Engineer: The target is an FeS cluster biogenesis domain-containing protein from a Thermoprotei archaeon: MKVEASREFLEELAKRNVKAVRVRLVEEVHEWTMCCAGDACVVVPKVVVEEGAGERLRFQVDGLEVYVSDEVASRAEGVIKLVVERGELRVIGVRLEAAYDVKSAYRQELPQWS

The starting minibinder is: GKRYTPYLRLRQKVRKGEPPAVEQVLATLEKAIQRFPSIRRIILEFWEEEEDGDVEEGVNLEITSDDPENLAEFVAKNNPGIRFLSLEEQ

Folding the sequences together gives this model.
């Protein structure tokens, strides 16, 4: 696995005076409105970039230290790239999947009356 | 076993200025689940890639359904950013 960063990413971190970042997997909760039952929680995996060290795998990108979690590395497709998109720090090259059993989730979240 | 359930493969691509792909897909699926009660399993693959200096993002979807052709038509009407890829068997 290799780590790259866009010019915009490196410039943004230099502006913040940041010398290290960590890339890890988190679970993002989304409300999924189901008929008659109100909302259900849908958990979606997301890759985040945070300031600071802390993860096991260490890389160097043009003077920036990049730490990557095992979970992200196992889902990387050869090269991950750190970029800026819509003013946010983002990660490209990680395959993220979620699978939902609609009948199971539907029954767990719905009241019996309406 | 020889039991095959048809599944629909679709791809959502986000246009600039639009909500994130996950939000658009979940809103579309909420409507589809109400309309097509045979939907049981949904697999989402979230993707981002760089093309010519721009970041593109989207979601690939796999949806099991007993009525995949009408589901594909419904999804296309409700979310024109979703493209039909294939109709498959497991």
């Amino acid at each position: 696995m290799k780590v790259e960063a866009s010019r915009e990413f490196l410039e943004e971190l230099a502006k913040r005076n940041v010398k290290a970042v960590r890339v890890r997997l988190v679970e993002e909760v989304h409300e999924w409105t189901m008929c008659c039952a109100g909302d259900a929680c849908v958990v979606v995996p997301k890759v985040v970039v945070e300031e600071g060290a802390g993860e096991r795998l260490r890389f160097q990108v043009d003077g920036l230290e990049v730490y990557v979690s095992d979970e992200v590395a196992s889902r990387a497709e050869g090269v991950i790239k750190l970029v800026v998109e819509r003013g946010e720090l983002r990660v490209i090259g990680v395959r993220l999947e979620a699978a939902y059993d609609v009948k199971s989730a539907y029954r767990q979240e719905l009241p019996q009356w309406s | 076993g020889k039991r095959y359930t048809p599944y629909l493969r679709l791809r959502q691509k986000v246009r600039k200025g639009e909500p994130p792909a996950v939000e658009q897909v979940l809103a579309t699926l909420e409507k589809a689940i109400q309309r097509f009660p045979s939907i049981r399993r949904i697999i989402l693959e979230f993707w981002e890639e760089e093309e010519d200096g721009d970041v593109e993002e989207g979601v690939n979807l796999e949806i099991t359904s007993d009525d995949p052709e009408n589901l594909a038509e419904f999804v296309a009407k409700n979310n024109p950013g979703i493209r039909f890829l294939s109709l498959e068997e497991q």

Analyst: All structures and binding outcomes here are computed predictions, not measurements.

Engineer: Binder L8 has no steady target contact, and helix residue L29 rests on target W32. Is the L8F, L29V mutant a weaker or stronger partner?

Analyst: Much stronger, by prediction, so it becomes the baseline. V29 still meets W32, and F8 makes no steady contact. Binder V14 and K16 now reach target E85, R86 and R90, while binder E57 loses its salt bridges. The binder may settle differently, but neither change can be credited alone.

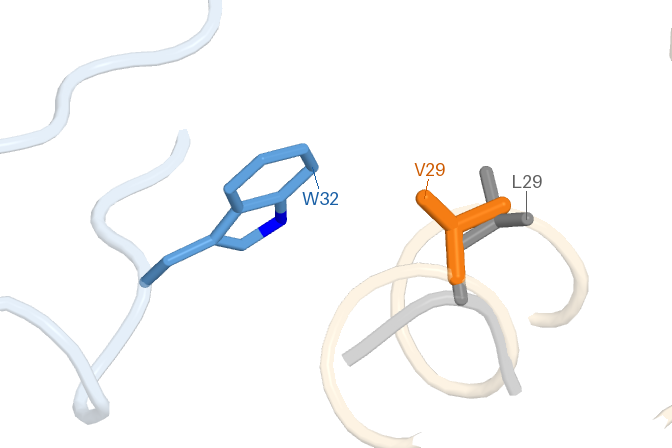
L29V beside target W32, with the old side chain gray, the new one orange and the target blue. Each close-up shows one of several predicted models, with close polar atoms joined by dashes; the description keeps to bonds found in a majority of the models.

Engineer: Binder E30 touches target W32 and hydrogen-bonds to T33, while strand residues E45 and E50 form salt bridges with target R95 and K81. How do E30M, E45S and E50R affect the bound state?

Analyst: It is greatly destabilised in the model, with no reliable pose. Removing three acids and placing arginine near a lysine probably spoils the charge match.

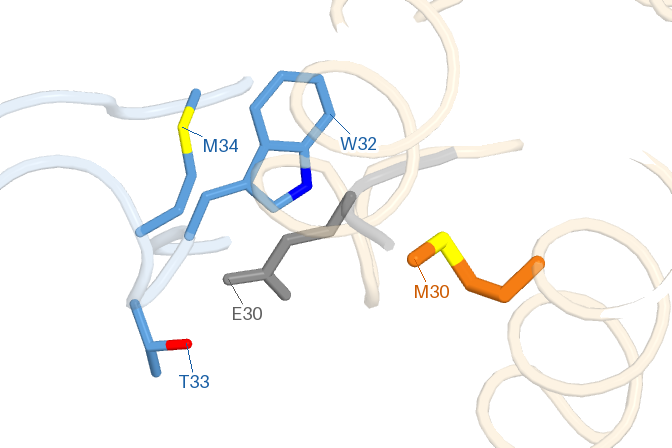
E30M overlaid on the earlier pose, near target W32, T33 and M34.

Engineer: Binder I33 touches target W32, M34 and V102; the backbones of binder P37 and I42 bond to target R107 and Y100. Can I order I33W, P37D and I42Y without losing binding?

Analyst: No, predicted binding drops sharply. Both new rings contact target Y100 and V102, but two backbone bonds to R107 disappear. The extra bulk may displace the binder's loop.

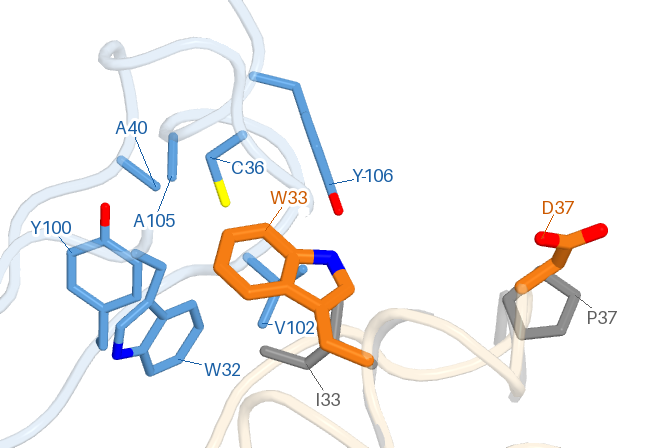
I33W and P37D with target W32, Y100, V102 and Y106.

Engineer: Binder E30 meets target W32 and T33, Q34 meets target M34, and E56 has no steady partner. How does E30D, Q34L, E56Y compare with the baseline?

Analyst: It is predicted to bind better, and all three changes carry forward. D30 keeps the hydrogen bonds and also lies against target T33, L34 gives M34 a nonpolar neighbour, and Y56 makes no steady contact. Which change helps is unclear.

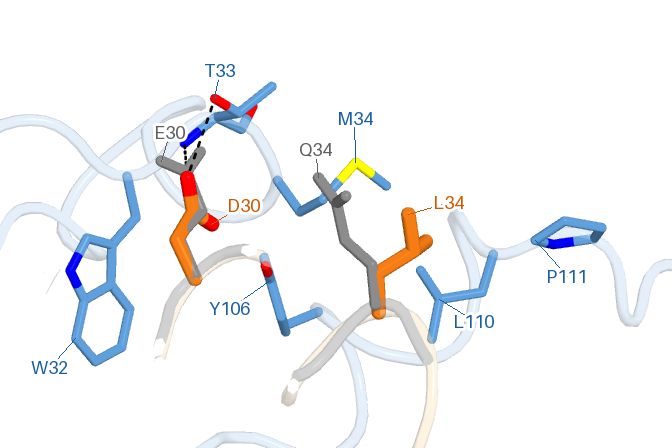
E30D and Q34L with target W32, T33 and M34.

Engineer: Binder D30 and L34 cover that patch, and E48 pairs with target R90. Is D30E, L34Q, E48D weaker or stronger?

Analyst: Apparently neither, in the model, so the baseline stays. D48 keeps the salt bridge, and the restored residues both touch target M34. That casts doubt on D30 and L34 as the source of the previous gain.

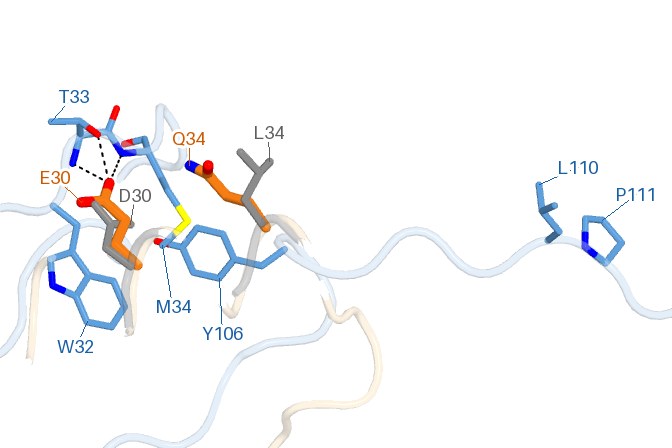
D30E and L34Q with target W32, T33 and M34.

Engineer: Binder V29 sits on target W32, P37 bonds to target R107, and R41 grazes target A99 to D101. What do V29K, P37D and R41Q do to the complex?

Analyst: The modelled complex is destabilised. K29 leaves W32 and only brushes target V42, while D37 again lacks the R107 bond. A charge probably suits this nonpolar patch poorly.

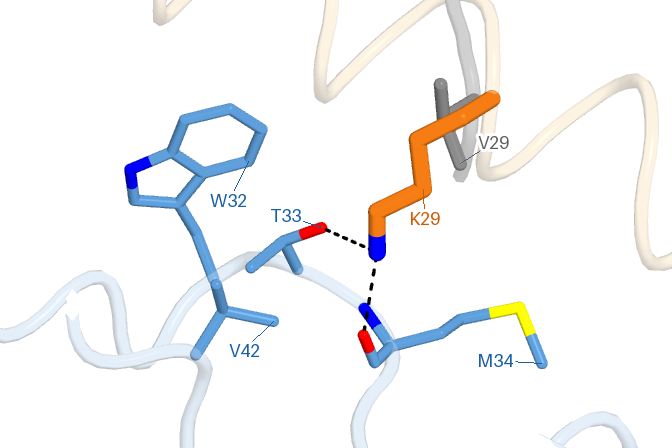
V29K near target W32, T33, M34 and V42.

Engineer: Binder I42 and L44 pair backbones with target Y100 and A98, I42 also touches target W32, and E50 pairs with target K81. Is I42V, L44H, E50W safe to order?

Analyst: No, expect a large loss. The backbone bonds persist, but W50 lies against target K81 and I92 without a salt bridge, and polar H44 meets A98 and Y100. Either could be costly.

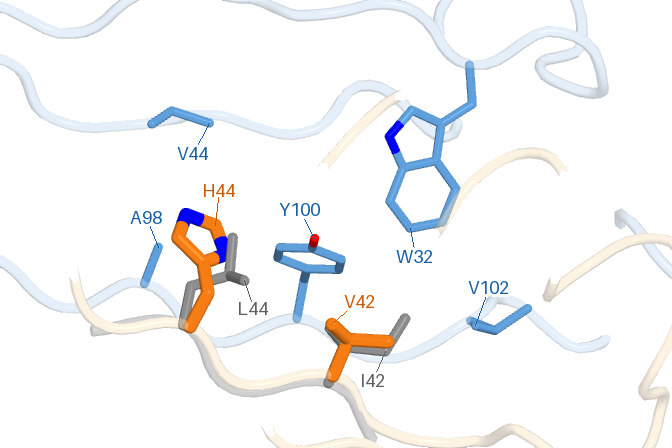
I42V and L44H with target W32, A98 and Y100.

Engineer: Binder E23 touches target H30 near acidic E28, L26 touches target W32, and E49 skims target I92. Where does E23N, L26F, E49N stand?

Analyst: Its predicted affinity falls short of the baseline. N23 hydrogen-bonds to H30 and F26 reaches target V42, V44 and Y100, but binder positions 26 and 29 both lose W32. The new contacts seem not to compensate.

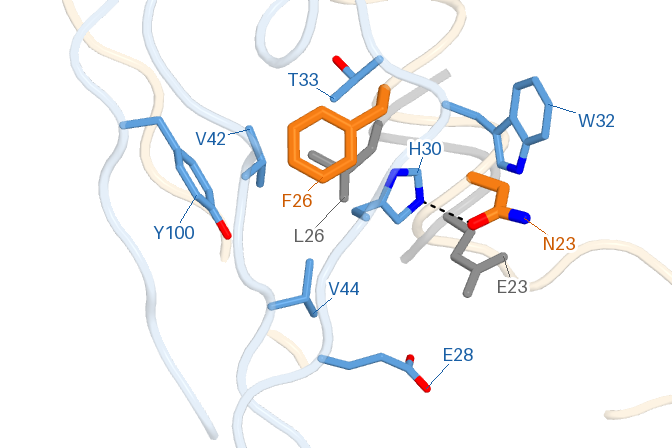
L26F and E23N with target E28, H30, W32 and V44.

Engineer: Binder D30 holds target W32 and T33, while loop residue D66 has no steady contact. Does D30E, D66S weaken or strengthen binding?

Analyst: Neither, the model suggests. E30 still hydrogen-bonds to T33, so either acid seems to serve.

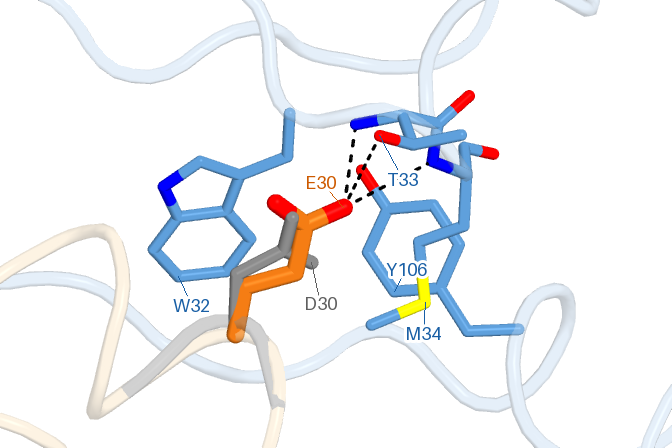
D30E beside target W32, T33 and M34.

Engineer: Binder L26 leans on target W32, and L44 pairs with target A98. What is the impact of L26R and L44V?

Analyst: The computed bound state is strongly destabilised. The backbone pairing survives, but R26 meets target H30 and V44, and binder positions 26 and 29 again lose W32. Uncovering that ring is a plausible cause.

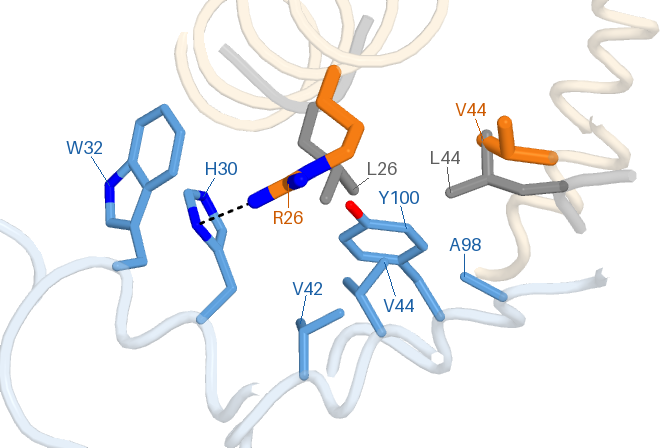
L26R and L44V with target H30, W32, V44 and A98.

Engineer: Binder E45 and E48 pair with target R95 and R90. Between them, F46 touches target V44, P45 and L96, bonding to the L96 backbone. Would binding survive E45V, F46P and E48D?

Analyst: Probably not: the predicted drop is large, and no dependable pose emerges. Proline cannot donate a backbone hydrogen bond and valine cannot form a salt bridge, so the strand may lose its grip.

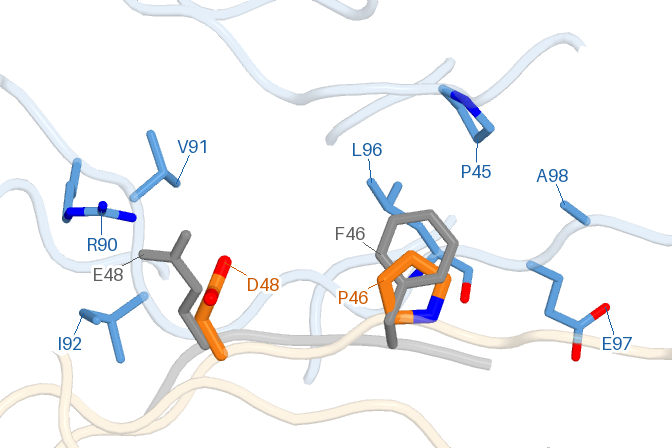
F46P and E48D overlaid on the earlier pose, near target P45, R90 and L96.

Engineer: Binder F36 grazes target R107, and I42 contacts target W32 and Y100. How does F36L, I42L compare?

Analyst: It falls far below the baseline in predicted affinity. L36 has no steady contact. L42 keeps its partners and adds target V102, but binder I33 loses W32 and D30 loses a bond to target T33, suggesting a shifted helix.

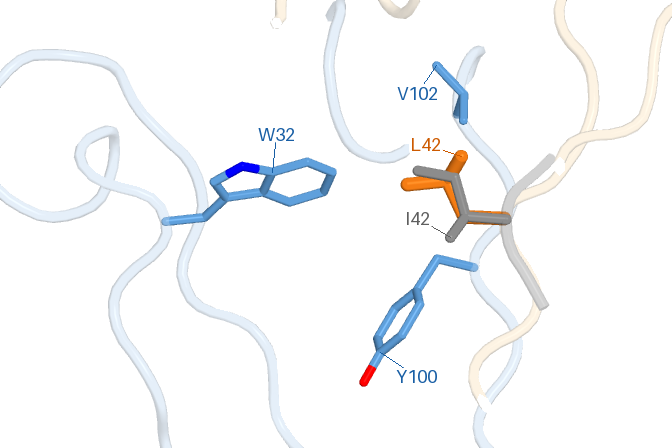
I42L with target W32, Y100 and V102.

Engineer: Binder E45 and E48 form salt bridges to target R95 and R90. Is E45D, E48H a weaker or stronger partner?

Analyst: Weaker, as modelled. D45 retains its bridge, whereas H48 only skims target R90 to G93. The missing charge at binder position 48 is the likelier cause, since aspartate there was tolerated.

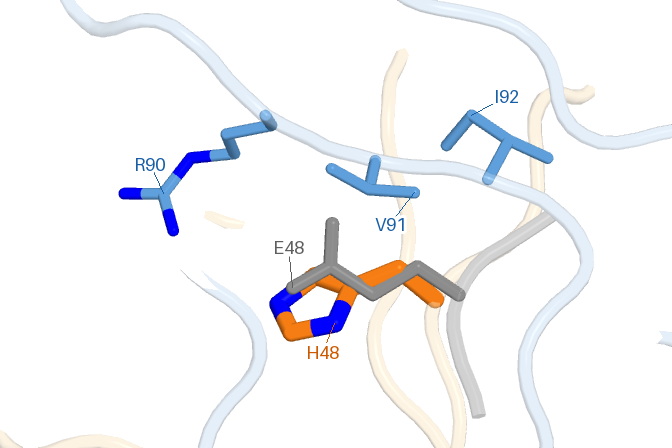
E48H near target R90, V91 and I92.

Engineer: Binder F36 brushes target R107, R41 brushes target A99 to D101, and L44 pairs with target A98. How does the complex respond to F36V, R41G and L44V?

Analyst: It is predicted to be less stable. Binder V44 keeps the backbone bond, G41 remains a marginal contact, and V36 has no steady one. Glycine may loosen the strand, but the contacts explain little.

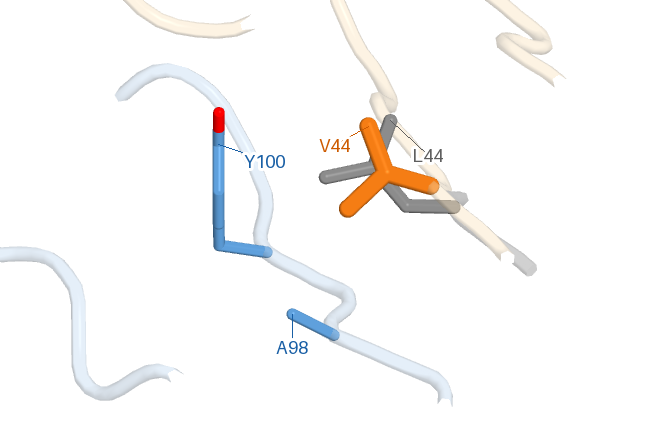
L44V beside target A98 and Y100.

Engineer: Binder D30 and L34 cover target W32 to M34, and L87 has no steady partner. Can I order D30E, L34Q and L87I without worry?

Analyst: Yes, binding is expected to hold steady. E30 keeps hydrogen bonds to target T33, Q34 makes only light contact, and I87 gains none. Leucine at binder position 34 again looks dispensable.

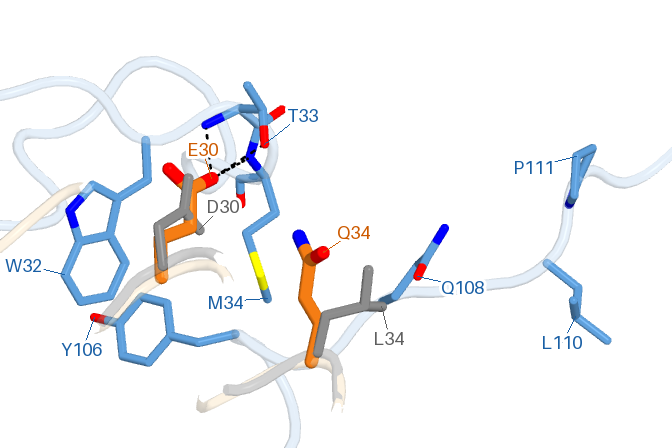
D30E and L34Q near target W32, T33, M34 and Y106.

Engineer: Binder V29, E45 and E48 meet target W32, R95 and R90 respectively. How does V29W, E45I, E48W rank against the baseline?

Analyst: Far lower in predicted binding, without a trustworthy pose. Neither new strand residue can balance an arginine's charge, and W29 may crowd the target's tryptophan.

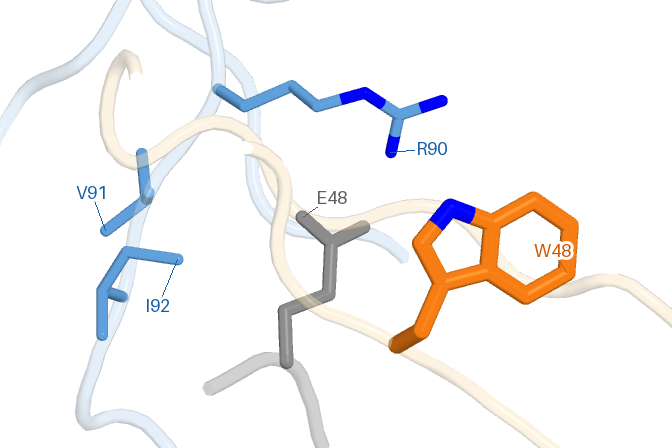
E48W overlaid on the earlier pose, near target R90, V91 and I92.

Engineer: Binder F36 and N60 only graze target R107 and R95. Is F36L, N60T weaker or stronger?

Analyst: Much weaker, the prediction says. Neither new residue holds a contact, and binder D30 loses target W32 and a bond to T33. Every mutant replacing F36 has fared worse, so its ring may support the helix, though it was never changed alone.

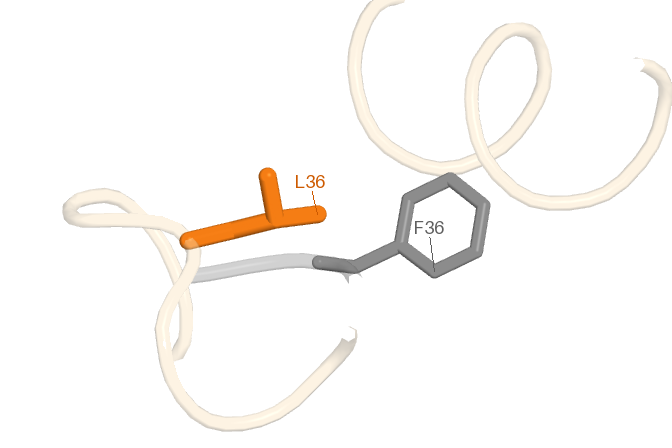
F36L, with no target residue close enough to draw.

Engineer: Binder I43 skims target A98 and A99, and E50 pairs with target K81. How do I43Y and E50Q affect the bound state?

Analyst: It is essentially unaltered in the model. Y43 hydrogen-bonds to target E97, and Q50 to K81. A neutral polar partner may satisfy that lysine, or the tyrosine may offset a loss.

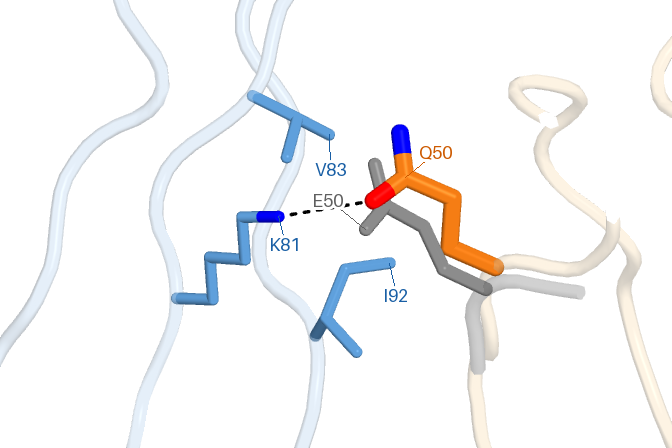
E50Q with target K81, V83 and I92.

Engineer: Binder I43 lightly touches target A98 and A99, while F46 rests against target V44, P45 and L96. Can I make I43E and F46L and keep binding?

Analyst: Yes, predicted binding stays about level. E43 remains peripheral, and L46 loses P45 but keeps V44, L96 and the backbone bond. A smaller hydrophobic residue appears sufficient.

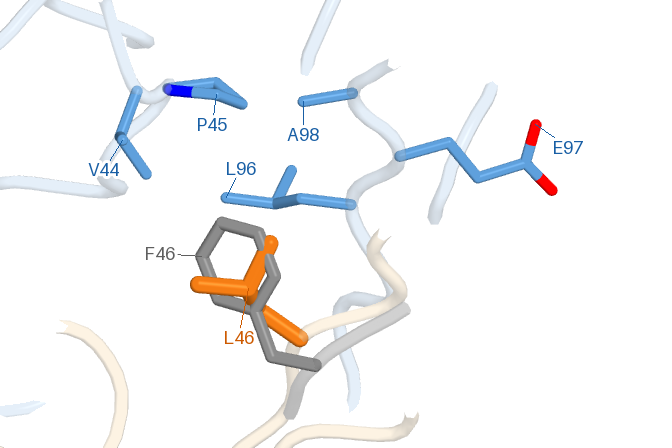
F46L with target V44, P45 and L96.

Engineer: Which design is best overall?

Analyst: The baseline carrying L8F, L29V, E30D, Q34L and E56Y, predicted to bind far better than the start, with a confidently modelled interface: GKRYTPYFRLRQKVRKGEPPAVEQVLATVDKAILRFPSIRRIILEFWEEEEDGDVYEGVNLEITSDDPENLAEFVAKNNPGIRFLSLEEQ

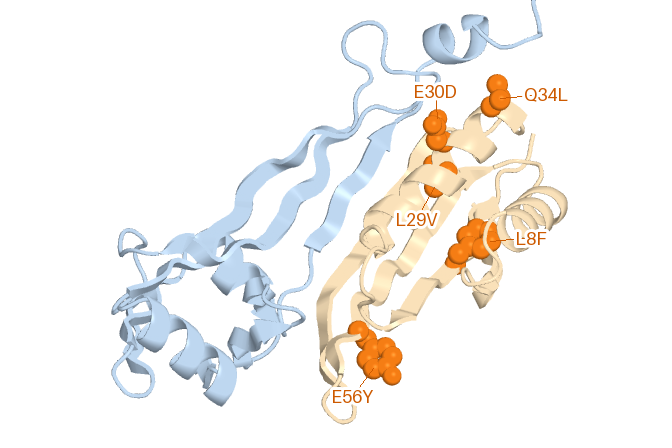
The final complex, with the target pale blue, the binder pale orange and the changed side chains as orange spheres.

Engineer: What does this target want from a binder?

Analyst: The predictions favor a strand whose positions 40, 42, 44 and 46 pair backbones with target V102, Y100, A98 and L96. Keep binder I42 and L44, with phenylalanine or leucine at 46. They also favor acids at 45 and 48 facing target R95 and R90, and glutamate or glutamine at 50 facing target K81.

On the binder's helix, they favor aliphatic residues at 26, 29 and 33 around target W32, and either acid at 30 for target T33. Binder F36 and P37 are best retained near target R107, as are V14 and K16 near target R86.

Because the changes came in groups, these preferences are inferences. Predicted losses accompany charged or aromatic replacements for those aliphatic helix residues, proline in the pairing strand, and removal of the acids facing the target's arginines.